Designing a minibinder against a PTS EIIB type-4 domain

The target is a PTS EIIB type-4 domain-containing protein from the Terrabacteria group.

Target sequence: MSVKFVRIDDRLLHGQVVTTWLKRYDIEQAIIVSEEVAQDKTRQMILKLAAPSGLRVVFFSPEKLIKVLEKSEVTRSTLLLFTNPREVYECIEGGVEIPFLNVGNMSKTESNEKITAGVAVTEEDRSYFKKIIDAGVNVEIQMVPTDKVSQMKDFIGGND

Starting binder sequence: SPMAKPLRAVFKALMKMIKNGELTRKELRKAIKTVRDVFGDEPAKEFQKLLRKNSKELEEAFKKANQ

This is the structural model for those sequences.
């Protein structure tokens, strides 16, 4: 399996944060897995122009990722990049193997609450993180590789 | 600034889409938000300045595309 890293970051391919992870795992391609982004050609163009030189950027909906992985194996060293836990869980339910999930950034809004400096969640997000953890996924919070790792289960619980 | 080159590339790509009728005014406003999300606040301010400096060309492109 050439999926090396799976991350939630609602800013997607932003700045040096993403570059450090790409280097850490020797990533050759990023698959951005989002229904909203898959439908937005303008956002896709901007993300491709912002991506580091040499990085292949692919855009799939969760449904498309499930179908592609049913039919073929990923041979390139791959980052799966999501914006929220609901779509991660959708892929898990569709049979995508995700043994580990990094939560790097989920921005504060009017309708969510911070659980760490870089991660704010709604009750819906909490529900999906519980489902992901209960499915046996190791869910860690870490913005950059040099940060201390936190365990998502400590903030939301996995067996409530 | 080190962001000037990629920001000009984004502007050029957006202008081409407008001229081809492939981008609405609403979609341009959403694209500005995307620039902020991806590049950060300071590059977003520079991008908005770039848009303001070219506002006449943008308006002409939208009008020609019947927007």
């Amino acid at each position: 399996m050439s999926v090396k890293f799976v991350r939630i970051d609602d800013r997607l391919l932003h700045g040096q944060v993403v570059t450090t992870w790409l280097k850490r795992y020797d990533i050759e391609q990023a698959i951005i897995v989002s229904e909203e982004v898959a439908q937005d050609k303008t956002r896709q163009m901007i993300l491709k122009l912002a991506a580091p030189s040499g990085l292949r950027v692919v855009f799939f909906s969760p449904e498309k990722l499930i179908k592609v992985l049913e039919k073929s194996e990923v041979t390139r060293s791959t980052l799966l990049l999501f914006t929220n836990p609901r779509e991660v869980y959708e892929c898990i339910e569709g049979g995508v193997e995700i043994p580990f999930l990094n939560v790097g950034n989920m921005s504060k809004t009017e309708s969510n609450e911070k659980i760490t400096a870089g991660v704010a969640v709604t009750e819906e997000d909490r529900s999906y993180f519980k489902k992901i953890i209960d499915a046996g996924v190791n869910v860690e919070i870490q913005m950059v590789p040099t940060d201390k790792v936190s365990q998502m289960k400590d903030f939301i619980g996995g067996n409530d | 600034s080190p962001m000037a080159k990629p920001l000009r590339a984004v502007f050029k790509a957006l202008m081409k889409m407008i001229k081809n009728g492939e981008l609405t005014r609403k979609e341009l406003r959403k694209a500005i938000k995307t620039v902020r999300d991806v590049f950060g606040d300071e590059p977003a301010k520079e991008f908005q300045k770039l848009l303001r400096k070219n506002s006449k060309e943008l308006e002409e492109a939208f009008k020609k595309a019947n927007q």

Every structure and effect described here comes from a computed prediction of the interface, not from measurement.

Problem: Predicted gain, loss or no change from Met3Arg + Val35Ile + Glu59Arg in the binder?

Solution: Gain, and this mutant becomes the parent sequence, on which we build next. None of the new side chains touches the target steadily, and position 35, in helix 2, actually loses contact with target Ile46. However, binder Leu14 now reaches that isoleucine, and binder Thr34 reaches target Leu47. This mutant alone cannot tell us which substitution helps.

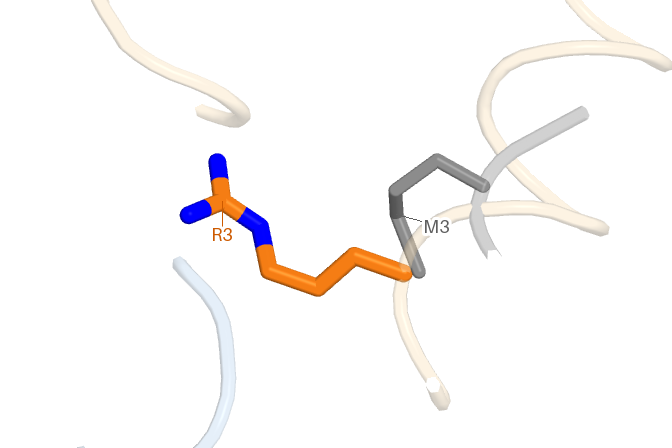
Met3Arg, with the old side chain gray and the new one orange; target residues, blue in close-ups, are too distant to appear here. Here and below, any dashes link polar atoms that lie close in one sampled model; the text goes by what most predictions agree on, which may be fewer bonds.

Problem: Thr34Ser would impair predicted recognition of the target. True?

Solution: True, and severely. Binder Thr34 rests against target Arg43, Ile46 and Leu47, whereas serine only grazes the first two. Binder Asp37 also loses its backbone hydrogen bond to target Arg11, and a salt bridge gained between binder Lys30 and target Asp40 does not compensate. Perhaps a hydroxyl without threonine's accompanying methyl suits this greasy patch poorly.

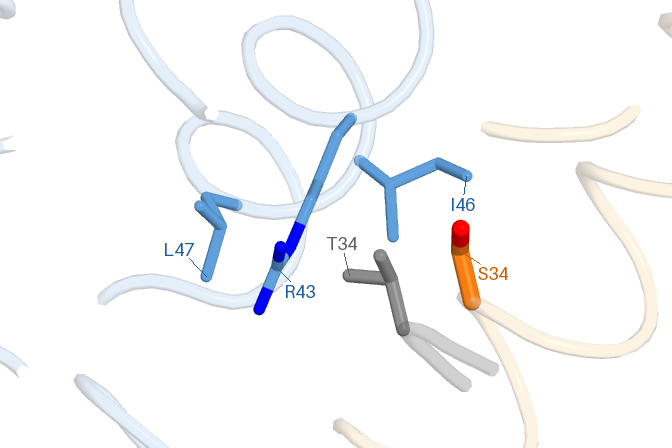
Thr34Ser beside target Arg43, Ile46 and Leu47.

Problem: Does Val38Ile cost us anything in predicted binding?

Solution: Yes, it is expected to weaken. The valine, in helix 2, brushes target Arg11, Leu13, His14, Gly15, Leu47 and Ala50. Isoleucine settles against target Leu47 while binder Thr34 loses that contact, so the extra carbon may simply displace a neighbour.

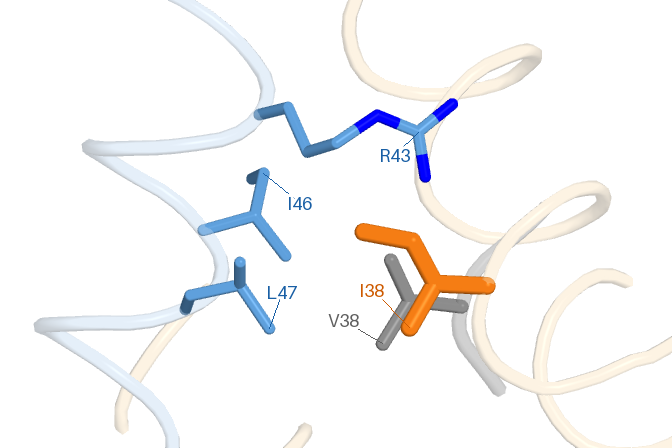
Val38Ile near target Arg43, Ile46 and Leu47, with the old binder laid onto the new pose.

Problem: Is Ala65Val predicted to bring gain, loss or no change?

Solution: Essentially no change, so we keep the parent sequence. This helix 3 position makes no lasting contact with the target as either alanine or valine.

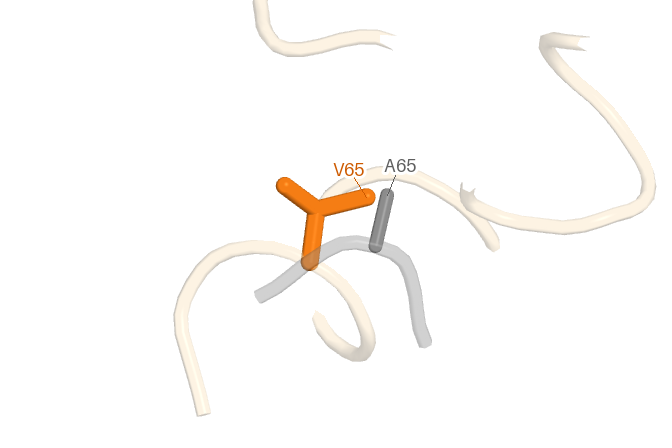
Ala65Val, with no target residue near enough to draw.

Problem: Lys5Glu + Thr34Ala would impair modelled recognition. True?

Solution: True, by a wide margin, and the binder can no longer be placed reliably. Alanine trims the side chain that lay against target Arg43, Ile46 and Leu47, while glutamate reverses a helix 1 charge that had no steady target partner. Either substitution, or the combination, could be responsible.

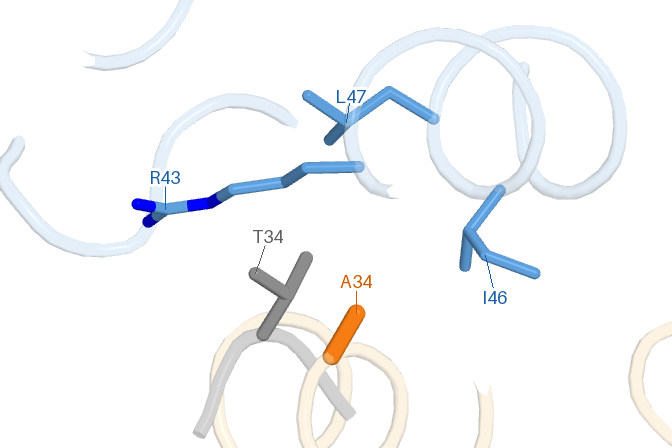
Thr34Ala beside target Arg43, Ile46 and Leu47.

Problem: Does Met15Ile + Ala44Ser cost us any computed binding?

Solution: No, it brings a predicted gain, and both substitutions enter the parent sequence. Neither position 15, in helix 1, nor position 44, in a loop, holds onto the target before or after. Elsewhere, binder Met17 meets target Met45, binder Ile35 meets target Ile46, and the backbones of binder Val38 and target Gly15 form a hydrogen bond. The effect seems indirect, perhaps a subtle reseating of the helices.

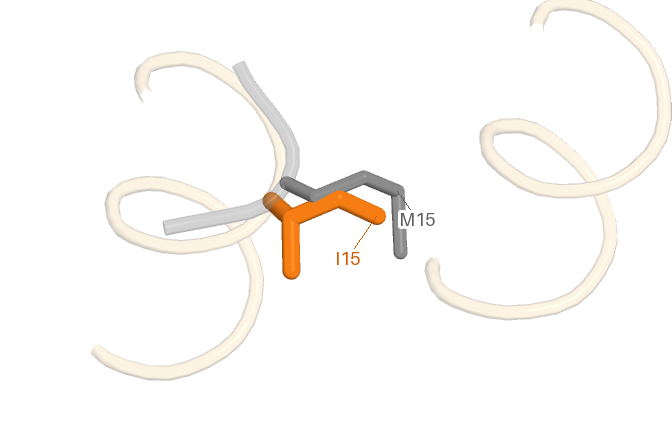
Met15Ile, with no target residue within drawing range.

Problem: Predicted gain, loss or no change from the reversion Arg3Met?

Solution: A large loss. In the current parent sequence, Arg3 in helix 1 hydrogen-bonds to the backbone of target Ala50. Methionine's side chain cannot donate that bond. Binder Met17 also leaves target Thr42 and Met45, and binder Lys30 leaves target Arg43, suggesting that the arginine steadies the wider interface.

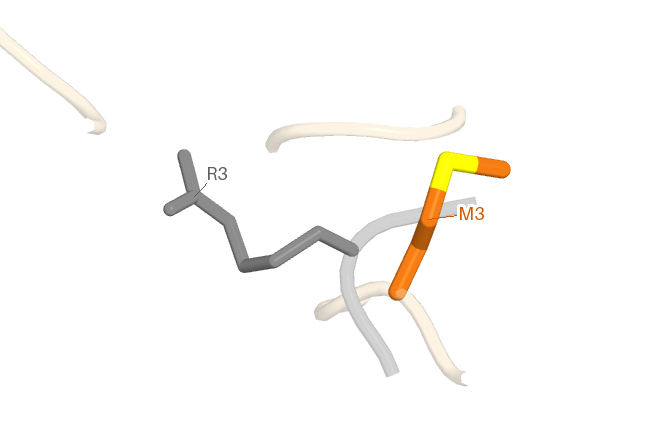
Arg3Met, with the old binder laid onto the new pose and no target residue close enough to show.

Problem: Pro6Phe + Ala31Ser would impair predicted recognition. True?

Solution: True, greatly. Position 6, in helix 1, goes from skimming target Leu49 and Ala50 to skimming only the leucine. Position 31, in helix 2, stays lightly against target Thr42 and Ile46. Farther off, hydrogen bonds vanish between binder Val38 and target Gly15 and between binder Asp41 and target His14. Either larger side chain might be tilting the binder.

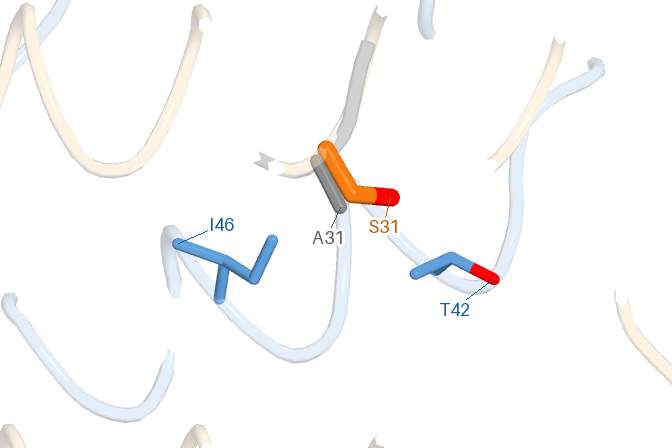
Ala31Ser beside target Thr42 and Ile46.

Problem: Does Phe11His cost us anything in modelled binding?

Solution: No, the prediction improves, and His11 joins the parent sequence. Neither ring at this helix 1 position steadily contacts the target, and binder Met17 even loses touch with target Met45. The contacts do not explain this gain.

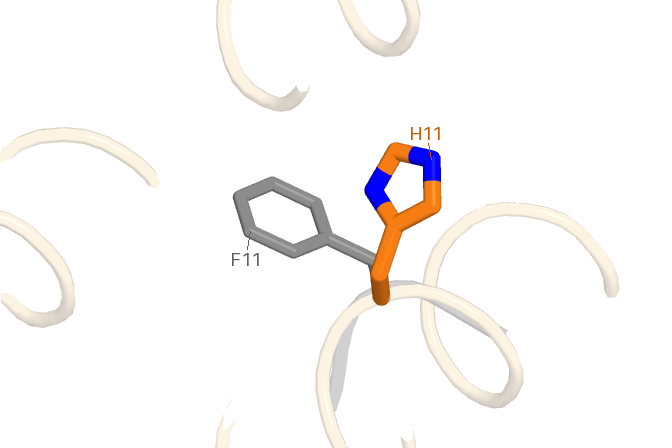
Phe11His, with no target residue near enough to draw.

Problem: Predicted gain, loss or no change from Thr34Ala alone?

Solution: No appreciable change, and threonine stays. Alanine leans on target Arg43 instead of Ile46 and Leu47. Binder Met17 and Leu23 leave target Thr42, while the methionine regains target Met45. Threonine's methyl is thus dispensable here. The earlier loss with Lys5Glu + Thr34Ala may involve the glutamate, although the parent sequence has since changed.

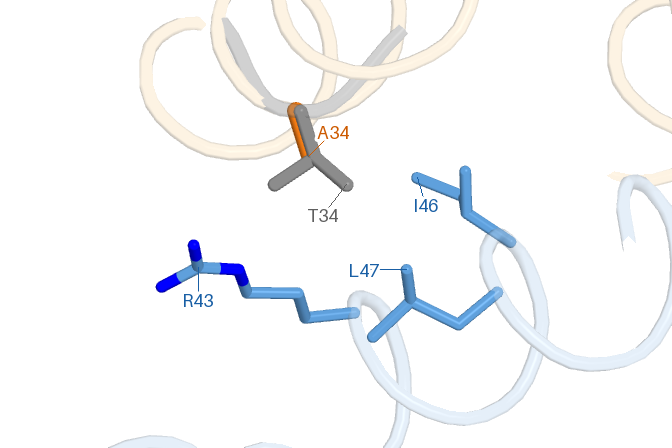
Thr34Ala with target Arg43, Ile46 and Leu47.

Problem: Pro2Ala + Pro6Ile + Ile35Val would impair computed recognition. True?

Solution: True, it would suffer. Loop position 2 still has no stable partner, position 6 still brushes target Leu49 and Ala50, and position 35 still meets target Ile46. These contacts leave the loss unexplained.

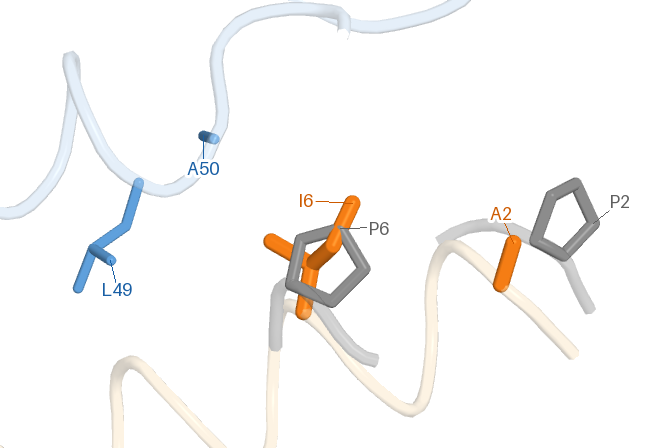
Pro6Ile + Pro2Ala, shown with target Leu49 and Ala50.

Problem: Does Phe39Met cost us any predicted binding?

Solution: Yes, it does. Both side chains at this helix 2 position lie against target Ala50. A rigid aromatic ring may cover that small residue better than a flexible chain can.

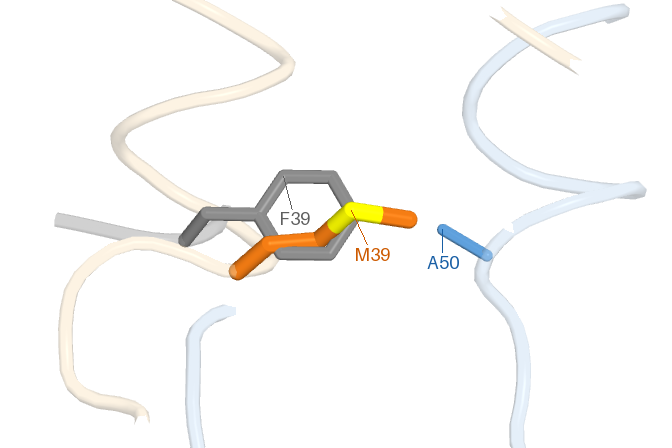
Phe39Met beside target Ala50.

Problem: Should we expect gain, loss or no change from Ala9Ile + Ala31Leu?

Solution: A large predicted loss, with no dependable bound arrangement. Binder Ala9 just reaches target Leu49, and binder Ala31 just reaches target Thr42 and Ile46. Light contact need not mean spare room, and one or both replacements may be too bulky.

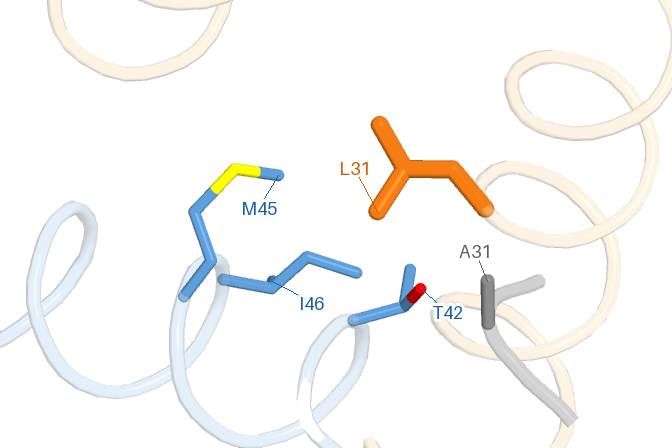
Ala31Leu near target Thr42, Met45 and Ile46.

Problem: Phe39Ile + Asp41Ala would impair predicted recognition. True?

Solution: True, and heavily. Isoleucine keeps the contact with target Ala50, but alanine in the binder's loop cannot replace the carboxylate that hydrogen-bonds to target His14 and the Gly15 backbone. Binder Val38 also trades its bond to that glycine for contact with target Leu47. Losing these polar links plausibly hurts, though the missing ring may contribute.

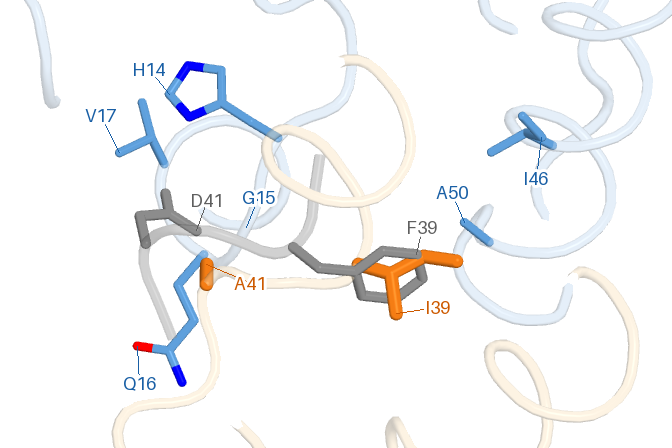
Phe39Ile + Asp41Ala among target residues including His14, Gly15 and Ala50.

Problem: Does Lys30Asn + Asp37Gln cost us anything in computed binding?

Solution: No real cost; the prediction holds, and the parent sequence stays. In helix 2, asparagine gives up lysine's salt bridge to target Glu36 but removes a positive charge beside target Arg43. Glutamine remains against target Arg11 and adds backbone-mediated hydrogen bonds with it and target Asp10, while binder Val38 loses its bond to target Gly15. The changes appear to cancel.

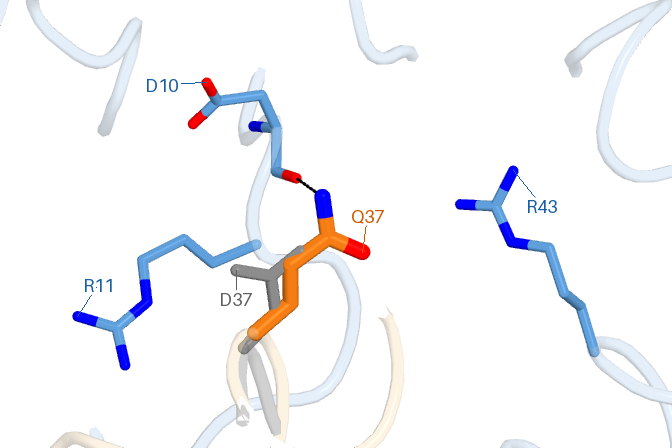
Asp37Gln beside target Asp10, Arg11 and Arg43.

Problem: Predicted gain, loss or no change from Ala9Glu + Ala13Glu + Thr34Ile?

Solution: A steep loss, leaving the binder's placement uncertain. The helix 1 alanines face target Leu49 and Met45, hydrophobic partners that offer a carboxylate nothing. Isoleucine also adds bulk where threonine already meets target Ile46 and Leu47. Buried charge, crowding or both could be at work.

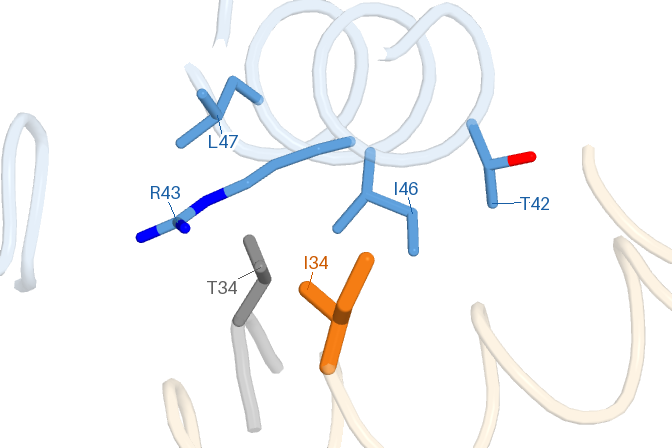
Thr34Ile near target Thr42, Arg43, Ile46 and Leu47.

Problem: Ala13Leu + Leu23Asn + Asp37His would impair modelled recognition. True?

Solution: True, sharply. Position 13 keeps target Met45 and adds Leu49, loop position 23 swaps nonpolar contact with target Thr42 for a hydrogen bond, and position 37 stays against target Arg11. Yet binder Arg3, Leu14 and Thr34 lose target Ala50, Met45 and Ile46, respectively. The local additions seem to come at the expense of the overall fit.

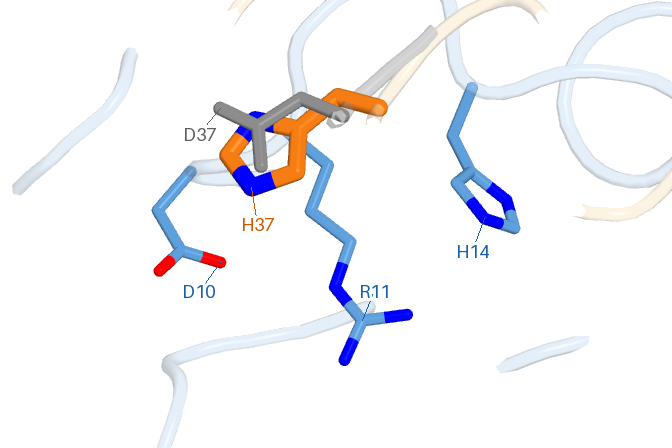
Asp37His beside target Asp10, Arg11 and His14.

Problem: Does Ala31Ile cost us any predicted binding?

Solution: Yes, a great deal, and no trustworthy complex emerges. The alanine lies just within reach of target Thr42 and Ile46, where a branched side chain probably cannot fit. This single substitution supports crowding as a reading of the serine and leucine mutants too.

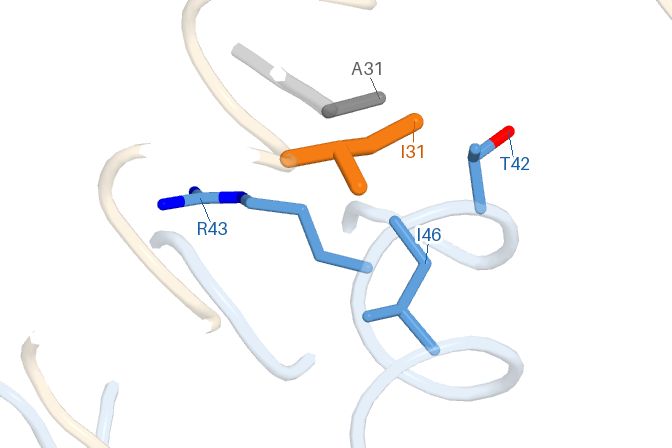
Ala31Ile near target Thr42, Arg43 and Ile46, with the mutant laid onto the earlier design's pose.

Problem: Computed gain, loss or no change from Val10Leu + Leu14Asp?

Solution: A large loss, with no reliable docking. In helix 1, Val10 nestles against target Ile46 and Leu49, and Leu14 against target Met45. A charge on this hydrophobic face is a likely cause, but the longer side chain at position 10 may also interfere.

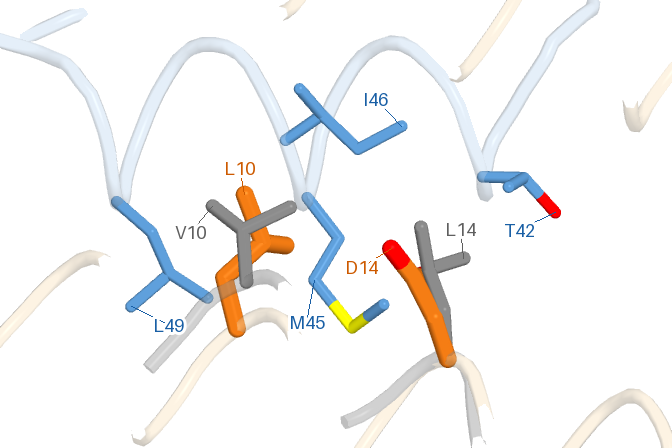
Val10Leu + Leu14Asp near target Thr42, Met45, Ile46 and Leu49.

The best design carries Met3Arg + Phe11His + Met15Ile + Val35Ile + Ala44Ser + Glu59Arg. Its interface is modelled with confidence, and it is predicted to bind far better than the starting design.

Final binder sequence: SPRAKPLRAVHKALIKMIKNGELTRKELRKAIKTIRDVFGDEPSKEFQKLLRKNSKELREAFKKANQ

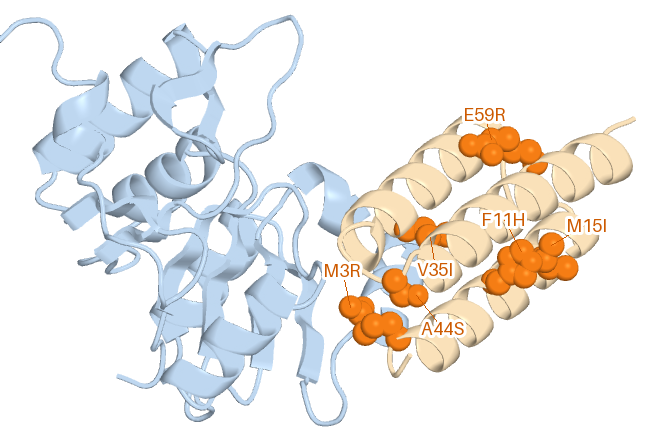
The final complex, with the target pale blue, the binder pale orange and side chains that differ from the start as orange spheres.

What, then, does this target want? The predictions favor a closely fitted, largely hydrophobic surface against its helical stretch from Thr42 to Ala50. The binder supplies Val10, Ala13, Leu14 and Met17 from helix 1, Leu23 from a loop, and Thr34, Ile35 and Phe39 from helix 2. Binder position 31 does best as a small alanine, 34 accepts threonine or alanine, 38 prefers valine to isoleucine, and 39 prefers its aromatic ring.

Around that surface, the predictions favor polar anchors: binder Arg3 to the backbone of target Ala50, the binder's Val38 backbone to target Gly15, and binder Asp41 to target His14 and Gly15. Binder Lys30 and Asp37 tolerate a joint change to neutral amides, and His11 and the pairing of Ile15 with Ser44 help without steady target contact. They disfavor bulk at binder position 31, serine at 34 and methionine at 3. Acidic residues on the contact face of helix 1 also look best avoided, though that evidence comes only from combined substitutions.